# Side-chain preferences of a minibinder against a (2Fe-2S) ferredoxin domain

An arginine, flanked by a lysine and a second arginine, marks the site considered here on a (2Fe-2S) ferredoxin domain-containing protein from the Terrabacteria group. Its basic loop leads into strands that carry both hydrophobic and polar side chains. The binder is a helical protein of 64 residues. All structures and binding effects described here are computed, and none is measured.

Target sequence: METTIHSLPPGVATKRRVLAQVVVCSGCCCGRTDKGRPAIPLDWLKRTWKEKRLLKHVQLTISGCLGPCDIVNVVSIVTKHGDRWFGGITTEEPFTWLVEWAEATAALGEPDDLPAGLLPYEFQRFAE

Starting binder sequence: GELYFGVDEEELEDIVDFLFELARYSAELFRRQMRFLRRIYGEDFVEWFRENYPEVFRYFYLEQ

Predicted structure:
Amino acid sequence: METTIHSLPPGVATKRRVLAQVVVCSGCCCGRTDKGRPAIPLDWLKRTWKEKRLLKHVQLTISGCLGPCDIVNVVSIVTKHGDRWFGGITTEEPFTWLVEWAEATAALGEPDDLPAGLLPYEFQRFAE
Amino acid sequence: GELYFGVDEEELEDIVDFLFELARYSAELFRRQMRFLRRIYGEDFVEWFRENYPEVFRYFYLEQ
């Protein structure tokens, strides 16, 4: 049964309407410049997310290894439309696209279309 | 502040709020996200959620 429940238990209240989660893989293989892997601008990303107050609407999660080490670096975007995965990210510009997407999503009040520049990086993550 | 699964309380509340947002759309979305959170934060998160939100856990995670 795939029905939507319209109400939550009376004692449960949400504080914010979180619309999405952006997951950035770091550790293991991702971001390991000491092993010759492309850098991830983690400090810039976290600072920018905070300065733009995006956490109220779009989560930024820095995760450990998520599995596909041979296609680093990897990010995932989770919305009401499911989870989408992007790998082979070797430059910083895709992270600016994530910030812009998160800003647009927050302003719209629901998930915006994904940045077109990310689509070439998309890969199919196996459902488990 | 206190840390829960490596995150502070505010972040934990946002994680739960997003789970509830997904649940509004379908149990499948909730279950996929819960399985994802289990991978990120471990079984301890799933058990914590079950203890704190048992009706939501039962309806969306266990029942089909």

Helix 1 of the binder follows the basic loop, while helix 2 lies across the strands. Each mutant is made from, and compared with, the best design so far, called the parent. Swaps always refer to the binder.

## 1. D14R

The D14R mutant is set against the starting design, and its predicted binding is far superior. On helix 1, the aspartate forms a salt bridge with target R16 and lies against V18 and Q59. The arginine instead runs alongside target R16, reaches L55 and hydrogen-bonds to Q59, while binder E11 gains hydrogen bonds to target Q59 and T61. The longer reach and new bonds appear to outweigh the cost of bringing like charges together. This mutant becomes the parent.

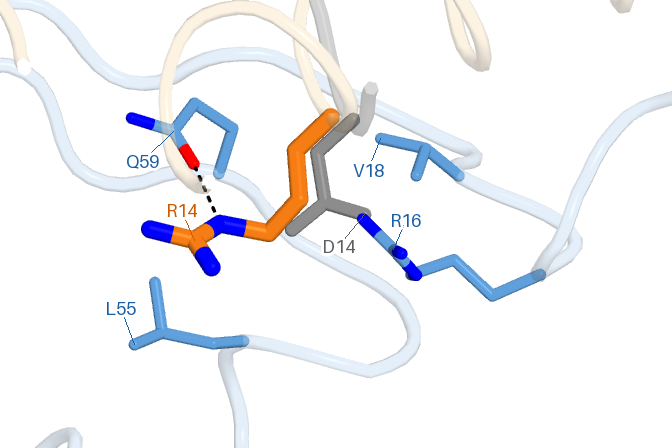
The D14R swap, with the old side chain in gray, the new one in orange, and target R16, V18, L55 and Q59 in blue. Each close-up shows one of several predicted models, with close polar atoms joined by dashes; the text follows the consensus of the predictions, so the two can differ.

## 2. F36L

The binder bearing F36L is predicted to engage the target more tightly than the parent does. The phenylalanine on helix 2 contacts target V23, V78, D83 and W85, of which leucine keeps only W85. Binder I40, however, now meets target S63 and L66. The smaller side chain may let the helix sit more comfortably on the strands, even though binder R39 approaches the like charge of target R125. The swap is carried forward.

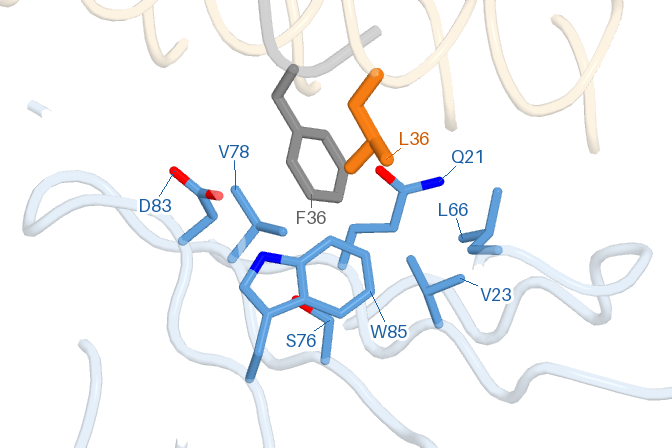
The F36L swap among target V23, L66, V78, D83 and W85.

## 3. D44A

Next to the parent, the D44A mutant is expected to bind about equally well. Neither aspartate nor alanine at this helix 3 position makes lasting contact with the target, so the charge seems to matter little. The parent is unchanged.

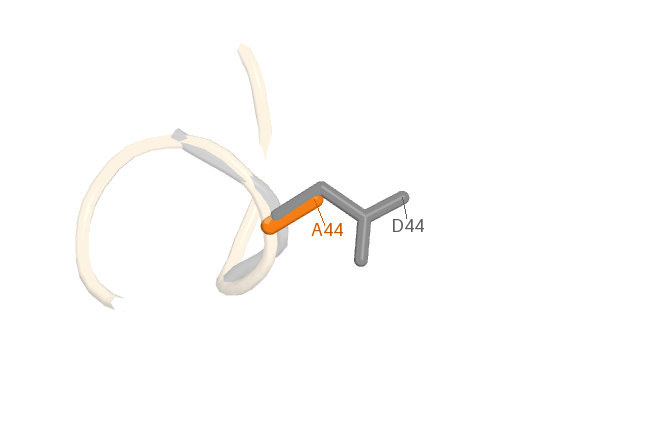
The D44A swap, with no target residue near enough to be drawn.

## 4. F60S

When F60S is set against the parent, its computed binding is far inferior. The phenylalanine on helix 4 rests on target L8, whereas the mutant cannot be placed reliably on the target. A small polar serine presumably gives up this hydrophobic contact and may also loosen the binder's own packing. The binder keeps F60.

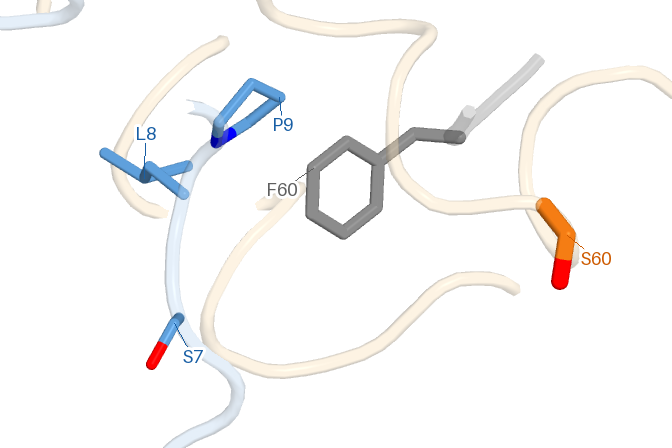
The F60S mutant laid onto the parent's pose, beside target S7, L8 and P9.

## 5. D17R and F20L

With both D17R and F20L, the binder is predicted to hold the target far less tightly than the parent does. On helix 1, binder D17 hydrogen-bonds to the backbone of target K15 and R16 and forms a salt bridge with R16, while binder F20 covers target L8, V12 and T14. No dependable pose emerges for the mutant. Charge reversal beside a basic loop is a plausible cause, although this mutant does not separate the swaps. Both are set aside.

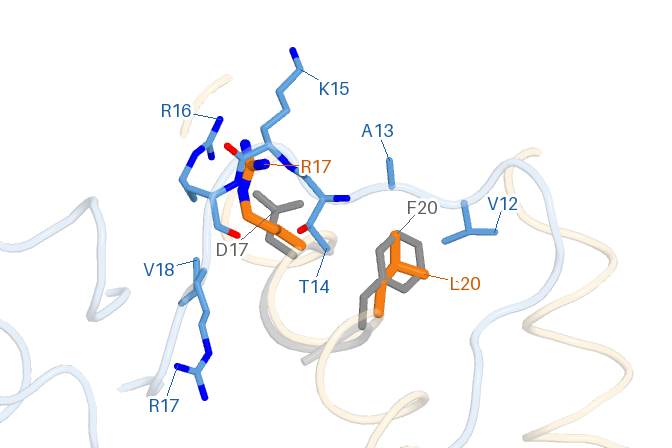
The D17R and F20L swaps laid onto the parent's pose, along target V12 to V18.

## 6. L22R and L29P

Relative to the parent, the mutant combining L22R and L29P is modelled as binding far worse. Binder L22 on helix 1 grazes target T79 and K80, and binder L29 on helix 2 leans on the same lysine. The mutant's placement is uncertain. Arginine could repel target K80, and proline could distort helix 2, but their effects cannot be told apart. Both leucines stay.

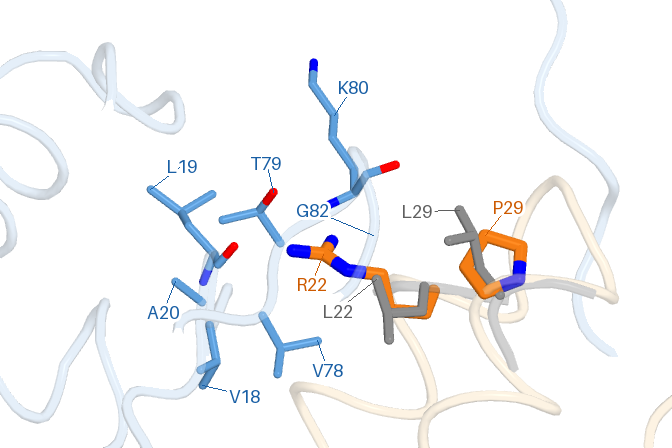
The L22R and L29P swaps laid onto the parent's pose, near target V78, T79, K80 and G82.

## 7. R14F

The R14F mutant is compared with the parent, and its predicted binding is inferior. The ring spreads over target R16, V18, L55, K56 and Q59 but cannot make the arginine's hydrogen bond to Q59. Binder D17 also loses its bond to the backbone of target R16. Broader packing apparently does not repay these polar losses, and the arginine is retained.

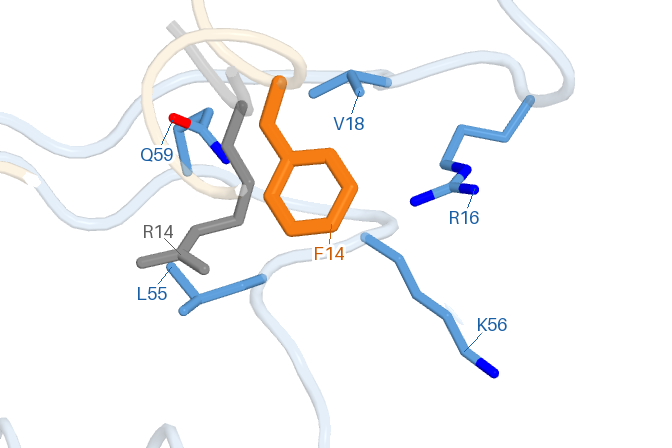
The R14F swap against target R16, V18, L55, K56 and Q59.

## 8. R14A

The binder bearing R14A is expected to engage the target less tightly than the parent does. Alanine only skims target R16, V18 and Q59, and neither reaches L55 nor bonds to Q59. Relieving the like-charge pairing thus seems worth less than the contacts the arginine supplies. The parent stands.

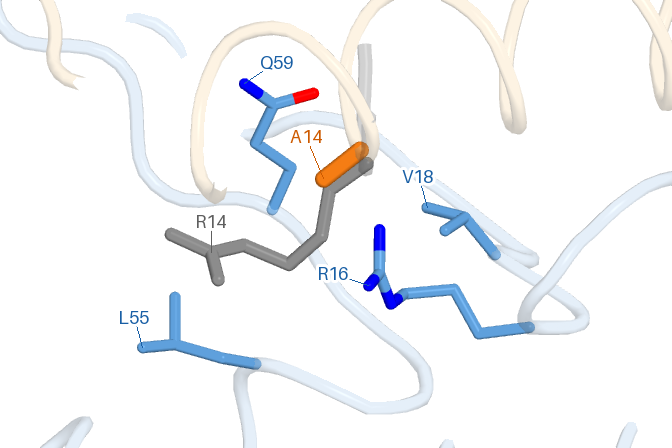
The R14A swap beside target R16, V18, L55 and Q59.

## 9. Y41G

Next to the parent, the Y41G mutant is predicted to bind far worse. The tyrosine on helix 2 only brushes target T61, and glycine makes no persistent contact. The whole binder nevertheless shifts: its E13 loses the salt bridge to target K15, its R14 leaves target L55, and its L29 picks up target G82 and D83. Such distant changes suggest that the tyrosine supports the arrangement of the helices. The swap is discarded.

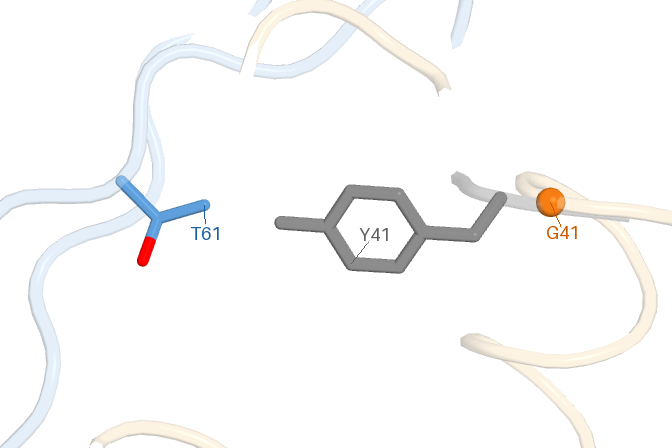
The Y41G swap near target T61.

## 10. F20L and S26G

The mutant carrying F20L and S26G is set against the parent, and its computed binding is superior. Leucine preserves the phenylalanine's contacts with target L8, V12 and T14. In the loop after helix 1, glycine comes just within reach of target H6, where serine has no stable partner. Binder R24 gains contact with target L8 and binder R39 bonds to the backbone of target L66, while some contacts with target R17 and F126 lapse.

A more pliable loop or a smaller side chain could permit this adjustment, and neither swap can be credited alone. Both are carried forward. Since leucine is tolerated here, D17R becomes the likelier source of trouble in mutant 5.

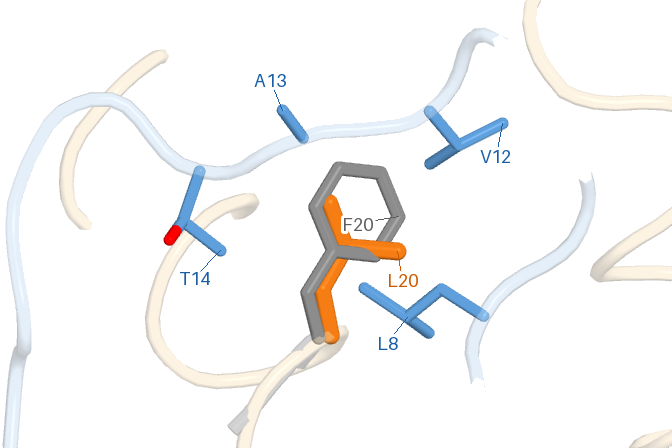
The F20L swap against target L8, V12, A13 and T14.

## 11. F18W

The binder bearing F18W is modelled as engaging the target less tightly than the new parent does. From helix 1, either ring contacts target V18, L19, A20, Q21, V78 and T79. With tryptophan, however, binder E13, I15 and D17 lose their packing against target K15, Q59 and V18, respectively. The larger ring probably props its neighbours away from the surface. Phenylalanine remains.

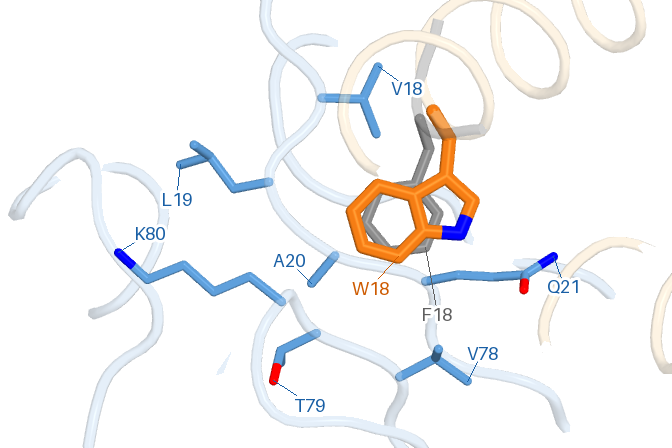
The F18W swap among target V18, L19, A20, Q21, V78 and T79.

## 12. F18D

Compared with the parent, the F18D mutant is expected to bind far worse. The phenylalanine occupies the largely nonpolar patch around target V18, A20 and V78, and with aspartate no trustworthy pose is obtained. A short, charged side chain would leave that patch unfilled and be costly to bury. The swap is not kept.

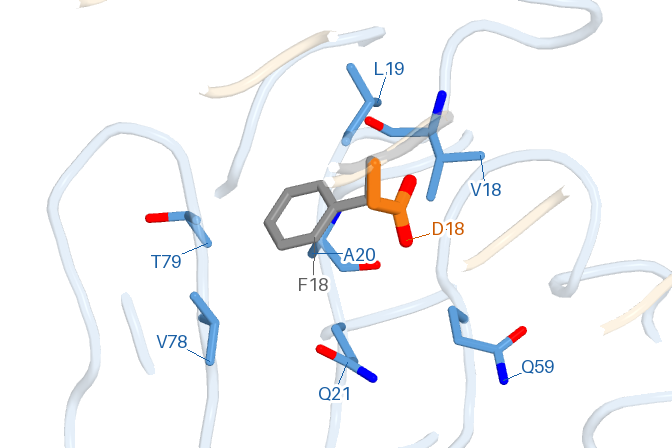
The F18D mutant laid onto the parent's pose, with target V18 to Q21, V78 and T79.

## 13. R14D

When the reversion R14D is set against the parent, its predicted binding is inferior. Aspartate finds a salt bridge with target R17 and touches V18 and Q59, but gives up the L55 contact and the hydrogen bond to Q59. Binder E11 also loses its bond to target Q59, and binder E13 its salt bridge to target K15. Complementary charge again appears less useful here than the network that accompanies arginine, which stays.

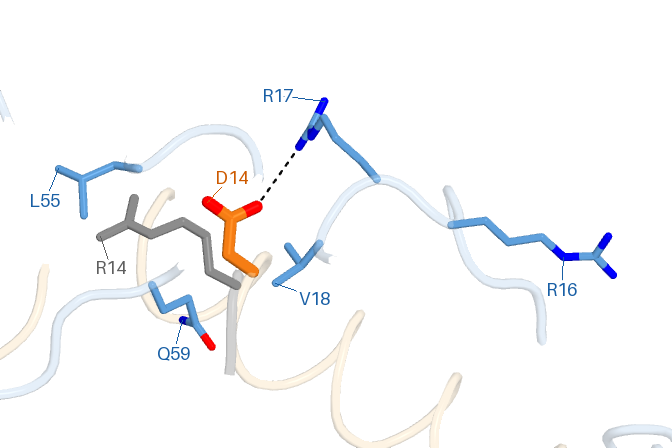
The R14D swap beside target R16, R17, V18, L55 and Q59.

## 14. Y41D

With Y41D, the binder is predicted to engage the target far less tightly than the parent does. The faint contact with target T61 disappears, and binder D17 no longer rests against target K15. These small changes do not explain so large an effect. As with glycine, a loss of support within the binder is possible, and the tyrosine is retained.

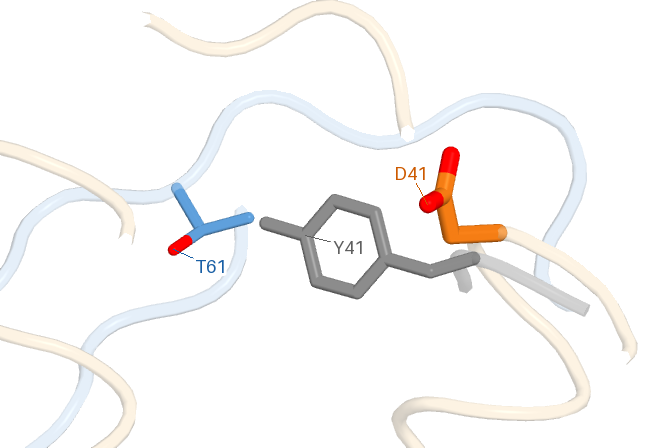
The Y41D swap near target T61.

## 15. Q33I and L37R

Next to the parent, the mutant with Q33I and L37R is computed to bind far worse. On helix 2, binder Q33 hydrogen-bonds to target Q21, which binder L37 lightly touches. The mutant has no well-defined position on the target. Isoleucine cannot form that bond, and arginine puts a charge where leucine may be partly buried, so either could be responsible. Neither is adopted.

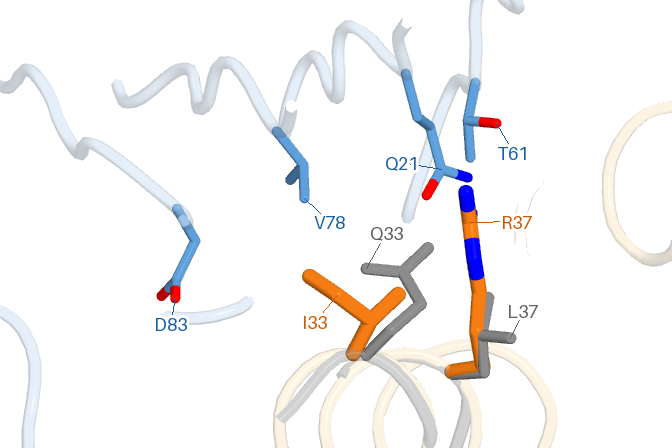
The Q33I and L37R swaps laid onto the parent's pose, with target Q21, T61, V78 and D83.

## 16. L36F

The reversion L36F is weighed against the parent, and its modelled binding is inferior. Phenylalanine adds target V23 and V78 to the leucine's contact with W85. Meanwhile, binder R39 loses its bond to the backbone of target L66, and binder D17 and R24 lose packing against target K15 and L8. Together with mutant 2, this suggests that extra bulk here compromises the fit elsewhere. Leucine stays.

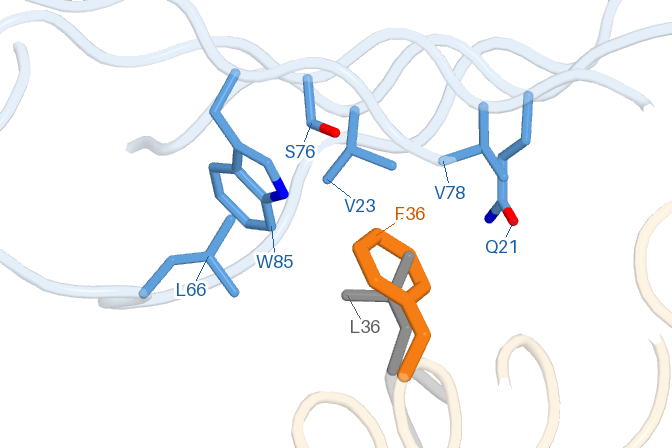
The L36F swap among target V23, L66, V78 and W85.

## 17. F18V and R35V

The binder bearing F18V and R35V is expected to hold the target less tightly than the parent does. Of the phenylalanine's partners, valine reaches only target V18 and Q21, and binder L22 parts from target K80. On helix 2, binder R35 has no regular partner, whereas its replacement meets target F126, as does binder R32. Underfilling at position 18 is the likelier cause, though it is not isolated. The parent is kept.

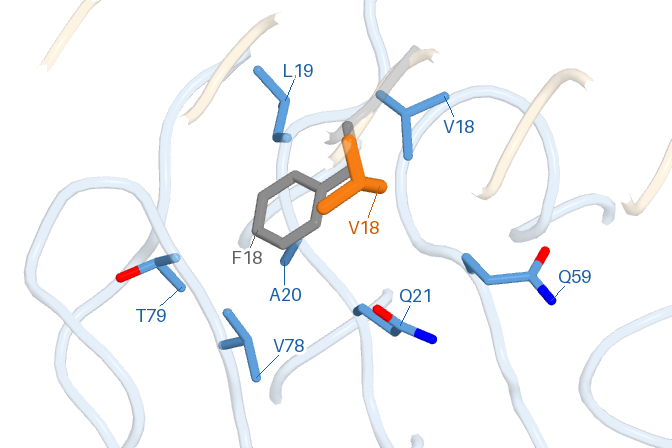
The F18V swap facing target V18, L19, A20, Q21, V78 and T79.

## 18. R24N

Relative to the parent, the R24N mutant is predicted to bind about as well. The arginine, late in helix 1, lies against target L8 and shares a main-chain hydrogen bond with target H6, whereas asparagine only grazes both. Binder D17, L22 and Y25 also lose contact with target V18, K80 and I5, respectively. The contacts do not explain why these losses cost so little, and the parent is unchanged.

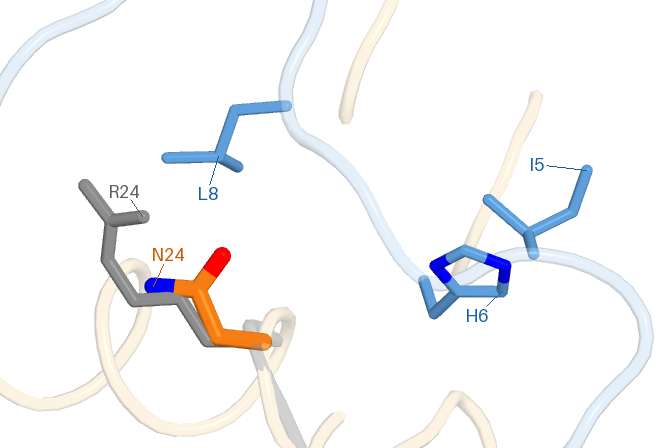
The R24N swap beside target I5, H6 and L8.

## The final design and what the target favors

The best design overall is mutant 10, which carries D14R, F20L, S26G and F36L. It is predicted to bind far better than the starting design, and its interface is modelled with confidence.

Final binder sequence: GELYFGVDEEELERIVDFLLELARYGAELFRRQMRLLRRIYGEDFVEWFRENYPEVFRYFYLEQ

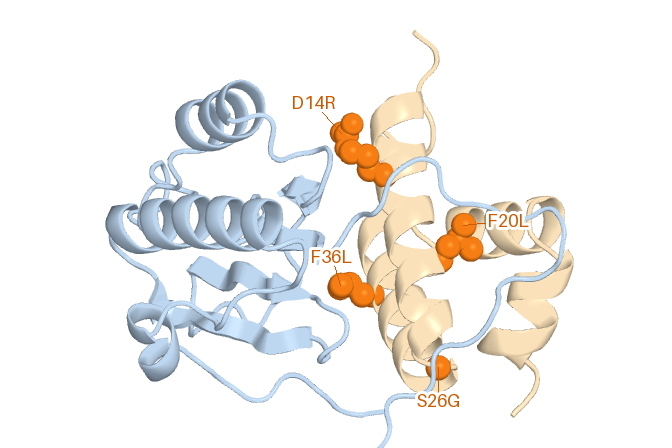
The final complex, with the target in pale blue, the binder in pale orange and the side chains that differ from the start as orange spheres.

On helix 1, the predictions favor phenylalanine at position 18, covering the patch around target V18, A20 and V78, over bulkier tryptophan, charged aspartate and probably smaller valine. At position 14 they favor arginine, which both reaches target L55 and hydrogen-bonds to Q59, despite the positive charge nearby. Binder D17 appears to anchor the basic loop, and leucine at 20 with glycine at 26 is favored as a pair.

On helix 2, the predictions prefer leucine to phenylalanine at position 36, against target W85. They also favor keeping binder Y41 and, on helix 4, F60, where small or polar replacements are very costly despite the modest contacts of these rings. Binder L22 and L29 beside target K80, and binder Q33 and L37 near target Q21, are best preserved, although the evidence for them, as for binder D17, comes only from paired swaps. The changes to avoid are charge at hydrophobic positions, proline within a helix, and bulk that adds local contact at the expense of the surrounding fit.